Side-chain replacements in a minibinder against a bacterial antitoxin

Target, a bacterial antitoxin (possibly one domain of it): MKLSSKIKPLSYLKVHASEIIRNINKEKEPLIITQNGEAKVVLQDIDSYEQTQETLNLLKILALGNKQIEEDKIKPSSDVFDKIYKSNENA

Starting binder, 88 residues: DNLFSFFSSDPESPEALREQFRQILPVAKKAVAKAEEDADGDESRLIRLLRQALGIFEILDKRGKALDEKLLKQAIPVFERVLRILQQ

Structure prediction before any mutation:
């Protein structure tokens, strides 16, 4: 990827907006827009944005699920013990 | 083909929510396996994560422990959206 083709000033966006949208949707590569020589905005196709958001959601779900697996390894299975204990209880 | 019909239910109880997941799981696993055969580039990461998430939830379900209702309610819509992305 050439950085010069992926970083453009705001003035370029103002003149080439339709072409930029077509190219971003075709190539799936983000475009960085600068103002006064500073990067200010990332333009990204909606499909890539959606995939990134769902990737983050899956990572969160994985972390929470792994946490529950590790907590289950530490804690005894009290529900099973409660059923056995109560069925044998003479009180 | 009717995978997404399982996602449209609105379960009224924690038990119904777990049953929804149990109906989704085998069909989702089959869809993931097929997507892995055809996957290229960026889709491979999304597929691996979905497979791992389905696997974790299957482990939790098989251990006879109830899945956290909040976690399952969060996960099922994400599974649906990811599966729809993979089948585009």
């Amino acid at each position: 990827m050439k950085l010069s083709s992926k970083i453009k000033p705001l003035s370029y966006l103002k003149v080439h907006a339709s072409e930029i949208i077509r190219n971003i949707n075709k190539e799936k590569e983000p475009l960085i827009i600068t103002q006064n020589g500073e990067a200010k905005v990332v333009l990204q196709d909606i499909d890539s944005y959606e995939q990134t958001q769902e990737t983050l959601n899956l990572l969160k779900i994985l972390a929470l699920g792994n946490k529950q697996i590790e907590e289950d390894k530490i804690k005894p299975s009290s529900d099973v013990f409660d059923k056995i204990y109560k069925s044998n209880e003479n009180a | 083909d009717n995978l997404f019909s399982f996602f449209s239910s609105d379960p009224e109880s924690p038990e119904a929510l777990r049953e929804q997941f149990r109906q989704i799981l085998p069909v989702a696993k089959k869809a993931v396996a097929k997507a892995e055969e055809d996957a290229d580039g960026d889709e491979s990461r999304l597929i691996r994560l979905l497979r791992q998430a389905l696997g974790i939830f299957e482990i939790l379900d098989k251990r006879g422990k109830a899945l956290d209702e909040k976690l399952l309610k969060q996960a099922i819509p994400v599974f649906e959206r990811v599966l729809r992305i993979l089948q585009q």

The starting site ran along a target helix, from E50 to I69, and onto the loop beyond. Binder helices 2 and 3 covered the target's nonpolar L58, I61 and L62, while binder R81 formed a salt bridge with target E54. Below, residues belong to the binder unless assigned to the target.

All structures and changes in binding were predicted, and none was measured. Each step began from the best design so far and was compared with it.

Step 1. Under L46N+Q52I, predicted binding was much worse. In helix 2, L46 had rested against target E54 and T55, and Q52 against target L62. The variant could not be placed reliably. Asparagine is shorter and more polar than leucine, and both new residues favor helices less, so either could have contributed. The starting design was kept.

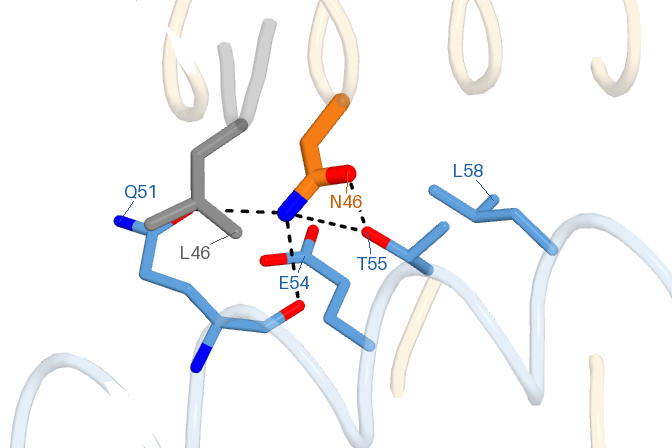
L46N beside target Q51, E54, T55 and L58, with the old side chain gray, the new one orange and target residues blue. In every panel, a dashed line is a polar contact in that particular model; the description keeps to bonds found in a majority of the models.

Step 2. L67N+D68L was classed as neutral for predicted affinity. Both loop residues had only grazed target Q68, and neither replacement made a lasting contact. L49 lost its contact with target T55, and I85 with target Q51. The loop side chains apparently contributed little in this pose, and the pair was not retained.

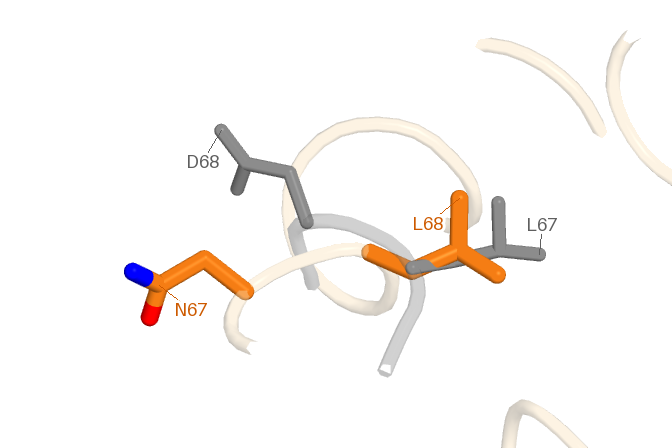
L67N+D68L, with the old binder laid onto the new pose and no target residue near enough to draw.

Step 3. Applied to the starting design, L60R+D68E disfavored binding in the model and was dropped. L60, in helix 2, had lain against target Q68 and I69, and the variant's position was uncertain. Since D68 had just tolerated leucine, the likelier cause was a charged arginine next to the nonpolar target I69.

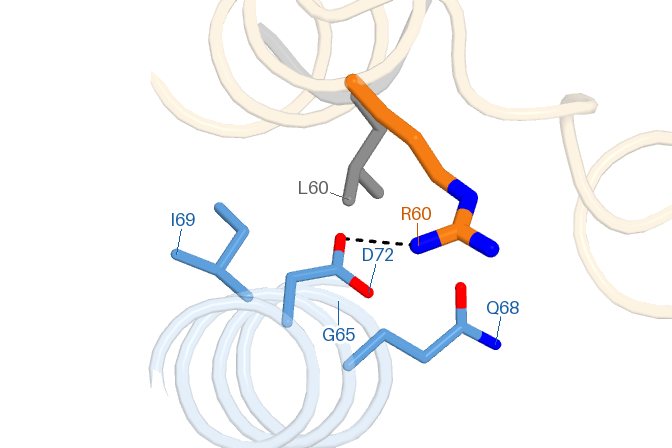
L60R near target G65, Q68, I69 and D72.

Step 4. With L49V+I56R+V78T, the predicted interaction suffered, and no dependable pose emerged. L49 had touched target T55, L58, L59 and L62; I56, target L62, G65 and I69; and V78, target N57, L58 and I61. The replacements respectively shortened a side chain, added a charge and added a hydroxyl, each plausibly weakening a largely nonpolar contact. All were discarded.

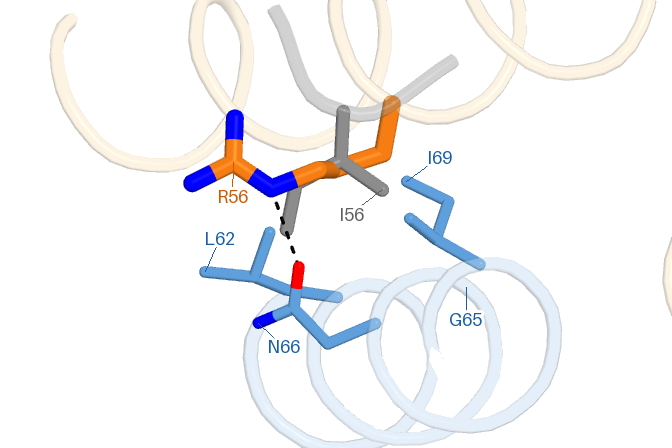
I56R near target L62, G65, N66 and I69.

Step 5. L46Q+F57R+V82Y was predicted to reduce affinity sharply and was set aside. L46 had met target E54 and T55, F57 target I61, and V82 target E54 and L58. No trustworthy pose remained. Polar groups at 46 and 57 and a bulky ring at 82 could each have spoiled the close fit.

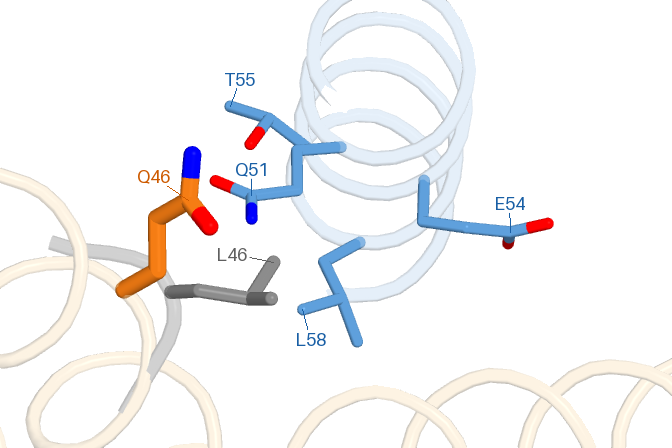
L46Q laid onto the earlier pose, near target Q51, E54, T55 and L58.

Step 6. The effect of V78D+F79L on computed target engagement was a reduction, with the pose left unresolved. Both helix 3 residues had touched target L58, and V78 also met target N57 and I61. Burying aspartate there would be costly, and leucine offers less surface than phenylalanine, but the effects were not separated. Neither was kept.

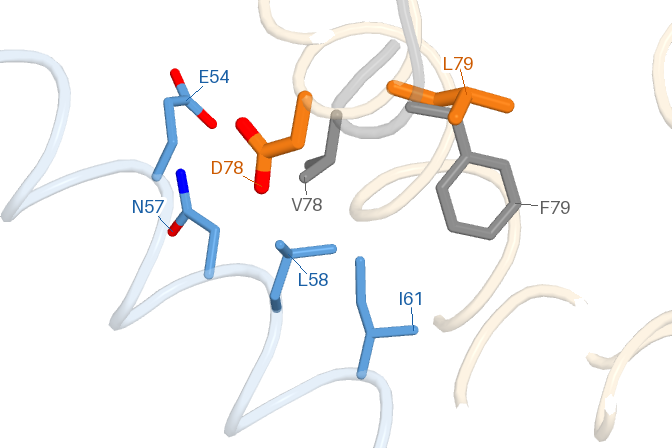
V78D+F79L laid onto the earlier pose, near target E54, N57, L58 and I61.

Step 7. Under R81L+I85G, modelled binding was far worse, and the pair was rejected. R81 had supplied the salt bridge to target E54, and I85 had leaned on target E50, Q51 and E54. The variant had no reliable placement. Leucine cannot pair with a carboxylate, while glycine removes the side chain and tends to loosen a helix.

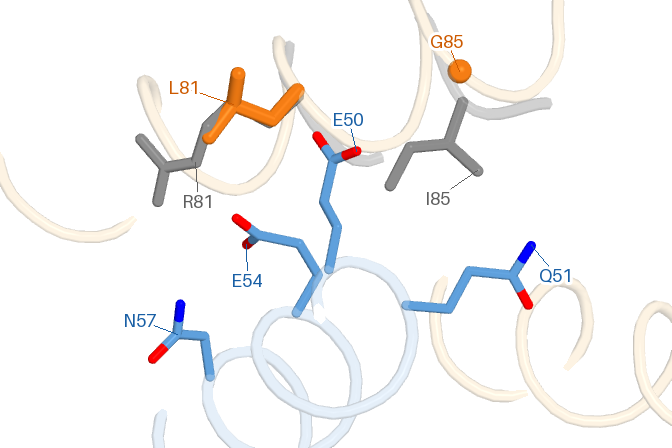
R81L+I85G laid onto the earlier pose, near target E50, Q51, E54 and N57.

Step 8. L50N+R63Y was classed as strongly affinity-reducing in the prediction and was not adopted. L50 had helped cover target L58, whereas R63 only brushed target I69, D72 and K73. With no credible pose to inspect, the polar asparagine beside target L58 was the more natural suspect, though unproven.

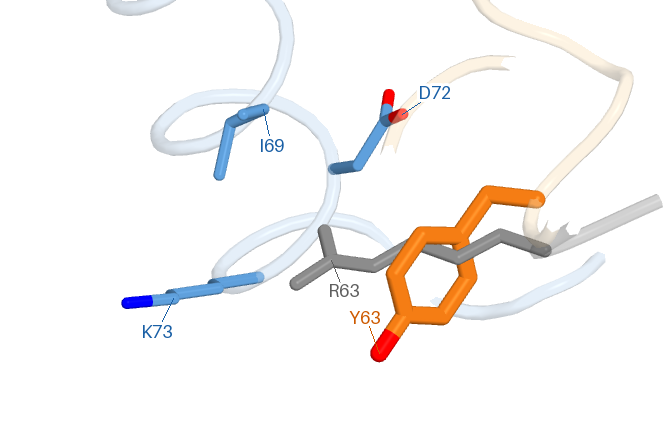
R63Y laid onto the earlier pose, near target I69, D72 and K73.

Step 9. Applied to the starting design, L46F+A53L heavily disfavored predicted binding and was dropped. L46 had adjoined target E54 and T55, and the small A53 target L62. The variant's pose was unreliable. Both replacements were nonpolar but larger, which suggested crowding where the helices approached closely.

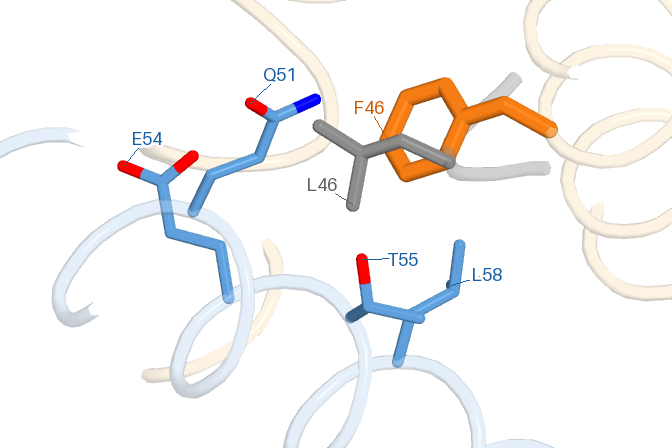
L46F near target Q51, E54, T55 and L58.

Step 10. With L49I+I59R+V78I, the computed interaction suffered badly, and the model settled on no clear pose. L49 and V78 had both touched target L58, while I59 only skimmed target I69. Even conservative replacements alter branching or bulk, and arginine at 59 might have disturbed the binder's own fold. The cause stayed open, and the starting design stood.

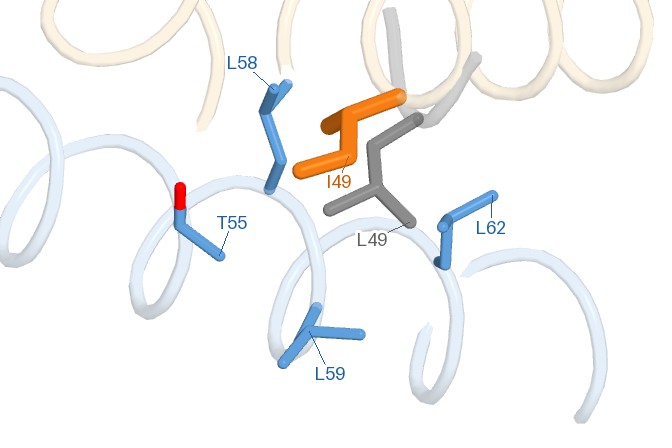
L49I laid onto the earlier pose, near target T55, L58, L59 and L62.

Step 11. D42R+Q74R was predicted to enhance affinity and became the best design so far. Loop residue 42, formerly grazing target Q51, now also brushed target K28. In helix 3, Q74 had skimmed target K60, I61 and L64, and R74 put a like charge near target K60. These local changes did not explain the gain. Elsewhere, L60 gained contact with target G65, and A66 formed a backbone hydrogen bond to target Q68.

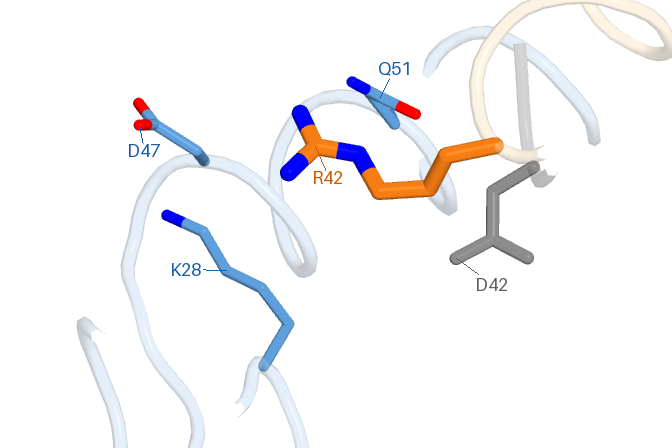
D42R near target K28, D47 and Q51.

Step 12. The effect of E15A+E43K on predicted engagement was an improvement, and both were carried forward. Position 15, in helix 1, had no persistent target contact before or after, and position 43, in helix 2, still only grazed target Q51. The contacts gave no explanation. Less negative charge may have suited the acidic target surface around E50 and E54.

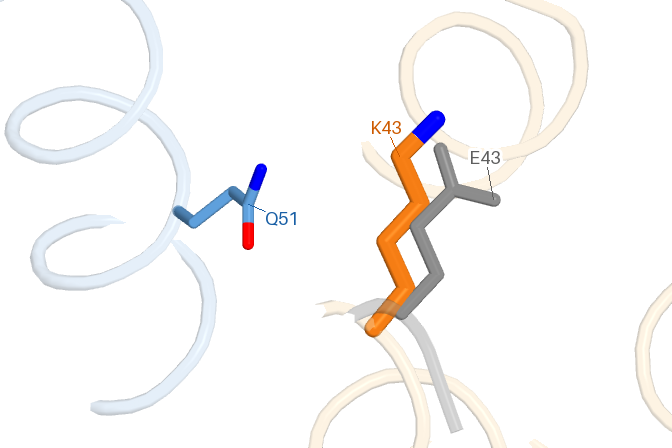
E43K near target Q51.

Step 13. Under L60E+A75L+R81N, predicted binding was much worse, with no convincing pose. L60 had met target Q68 and I69, A75 target I61, and R81 target E54. The variant put a charge on a nonpolar contact, enlarged a small interface residue and removed the salt bridge's positive partner. Any of these might have sufficed, and none was kept.

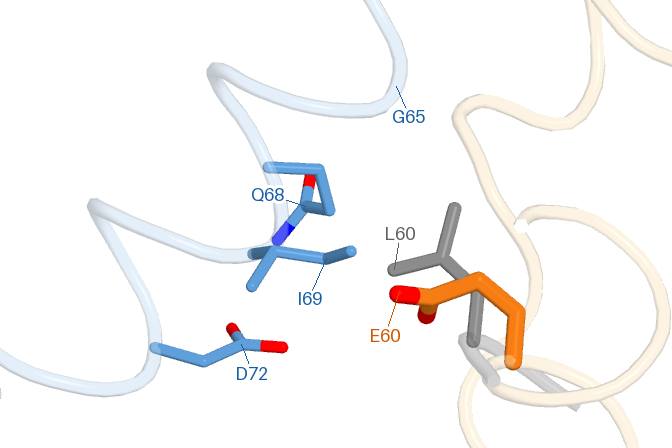
L60E laid onto the earlier pose, near target G65, Q68, I69 and D72.

Step 14. I56M+K65Y+R74E was classed as affinity-enhancing in the model and became the best design so far. The pose shifted. I56 had been touching target G65 and I69, and the longer, flexible methionine also reached target L62. Loop residue 65 left target D72 and, as tyrosine, lay against target I74 and K75. E74 made no stable contact but removed the like charge near target K60.

Farther away, E12 gained a backbone hydrogen bond to target Y85, and P14 settled against target D82 and Y85, while L60 lost target Q68 and I85 lost target E54. The added contact with the target's C-terminal helix may have helped, but no single replacement could be credited.

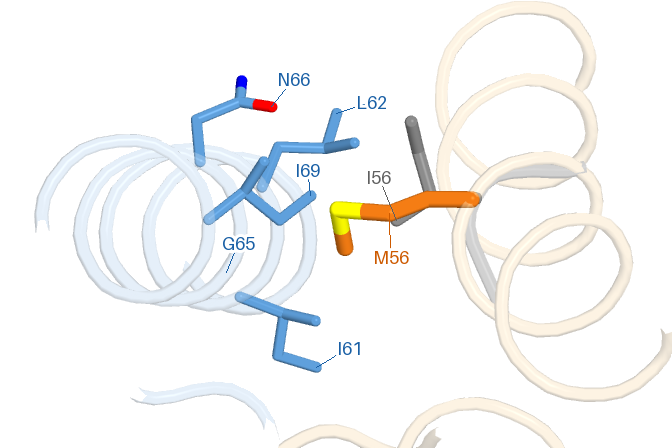
I56M near target I61, L62, G65, N66 and I69, with the old binder laid onto the new pose.

Step 15. Applied to the best design so far, F21Y+G64S+V82F strongly disfavored predicted binding and was rejected. Each position kept its partners: 21 touched target F81, 64 hydrogen-bonded to target S77 through the backbone, and 82 touched target E54 and L58. Y65 even gained a backbone hydrogen bond to target S77. However, R18 lost its hydrogen bond to that serine, R45 lost target T55, and L46 lost target E54. A ring at 82, also present in step 5, may have pushed neighbors away, though these losses hardly explained so large a drop.

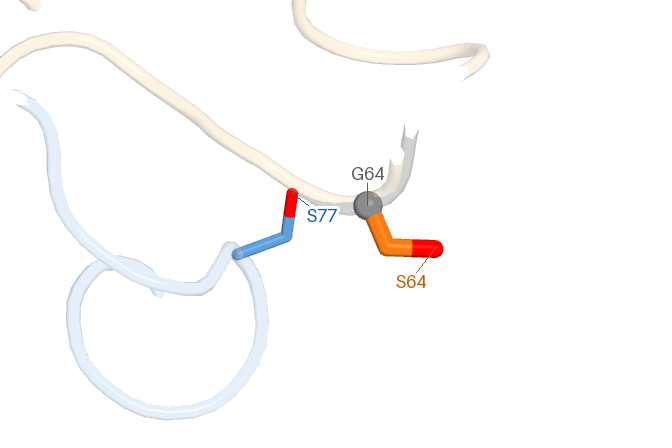
G64S beside target S77.

Step 16. With R42S+L67Y, the modelled interaction suffered, and the pair was discarded. R42 had by now been resting against target K28, whereas serine only brushed target Q51. L67 had nestled against target G65 and Q68, but tyrosine held no contact. The pose moved, and E12 and P14 lost their hold on target D82 and Y85. Position 67, permissive in step 2, may have mattered more in the newer pose.

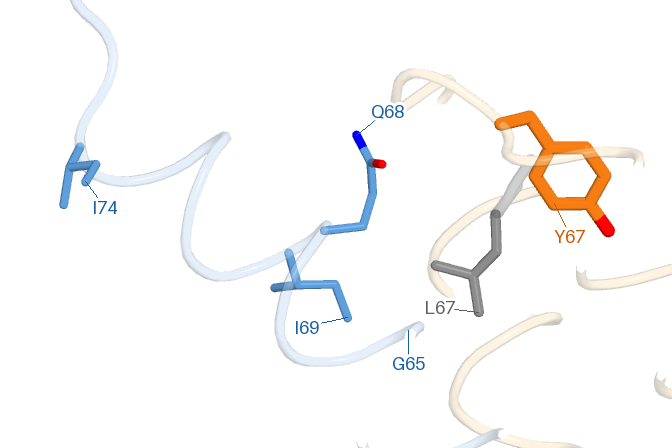
L67Y near target G65, Q68, I69 and I74.

Step 17. L60F+R81F was predicted to reduce affinity greatly and was not retained. L60 had fitted against target I69 and I74, and R81 had paired with target E54. The variant could not be positioned with confidence. As in steps 7 and 13, the charge at 81 was removed, and the ring at 60 may also have been a poor fit.

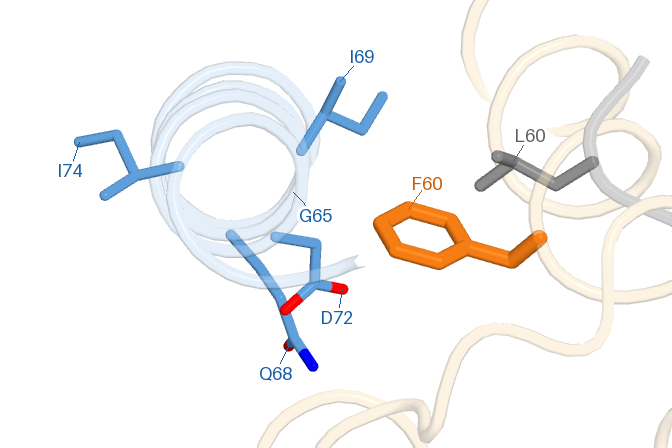
L60F near target G65, Q68, I69, D72 and I74.

Step 18. The effect of R18N+Q52N on computed engagement was negligible, so the design stayed as it was. In helix 1, N18 kept arginine's hydrogen bond to target S77 and its contact with target F81, though it no longer pressed against the serine. N52 still met target L62, while F57 lost target I61. Shorter polar side chains apparently served about as well at both positions.

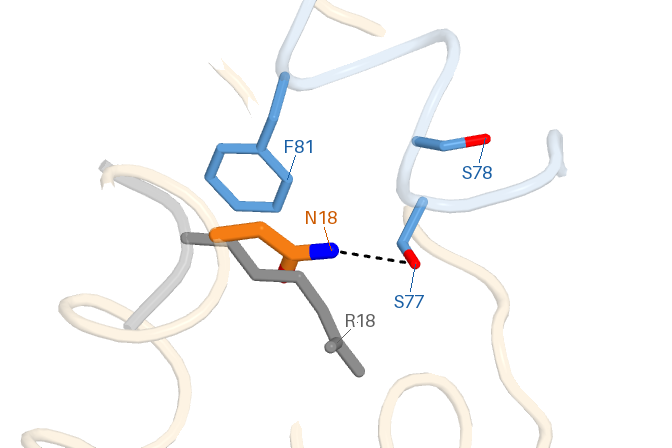
R18N near target S77, S78 and F81.

Step 19. Under E12S+R42Q, predicted binding was essentially unaffected, and the pair was not adopted. S12 kept the hydrogen bond to target Y85, which used the backbone. Q42 gave up target K28 and only skimmed target S48 and Q51. L49 gained target L62 and Y65 a backbone hydrogen bond to target S77, while R18 lost its bond to that serine and A66 its contact with it. The arginine at 42 thus seemed dispensable, pointing toward L67Y in step 16.

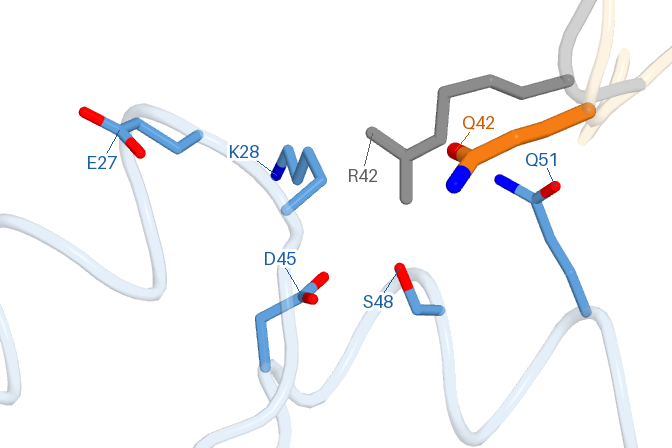
R42Q near target E27, K28, S48 and Q51.

The best design overall came from step 14 and carried E15A+D42R+E43K+I56M+K65Y+Q74E relative to the start. Its predicted binding was far better than the starting design's, and its interface was modelled with confidence.

Final binder: DNLFSFFSSDPESPAALREQFRQILPVAKKAVAKAEEDADGRKSRLIRLLRQALGMFEILDKRGYALDEKLLKEAIPVFERVLRILQQ

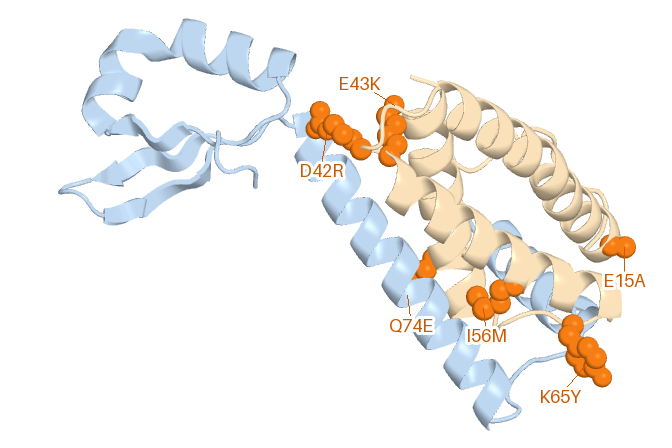
The whole final complex, with the target pale blue, the binder pale orange and side chains differing from the start as orange spheres.

The predictions favored a snug nonpolar face against target L58, I61, L62 and I69. That meant leucines at binder 46, 49, 50 and 60, small residues at A53, A75, V78 and V82, and aromatics at F57 and F79, with R81 supplying a positive charge to target E54. Methionine at 56 and tyrosine at 65 accompanied a gain.

They also favored reaching the target's C-terminal region. There, the backbones of G64 and A66 bonded to target S77 and K75, and P14, L17, F21 and L72 offered nonpolar surface to target F81, I84 and Y85. Positions 12, 18, 42 and 52 accepted other polar side chains, and less negative charge at 15, 42 and 43 coincided with gains.

Variants that put charge, polarity or extra bulk into the central nonpolar face, or removed R81, were consistently disfavored. Because replacements always came in groups, these preferences were firmer for the face as a whole than for any one position.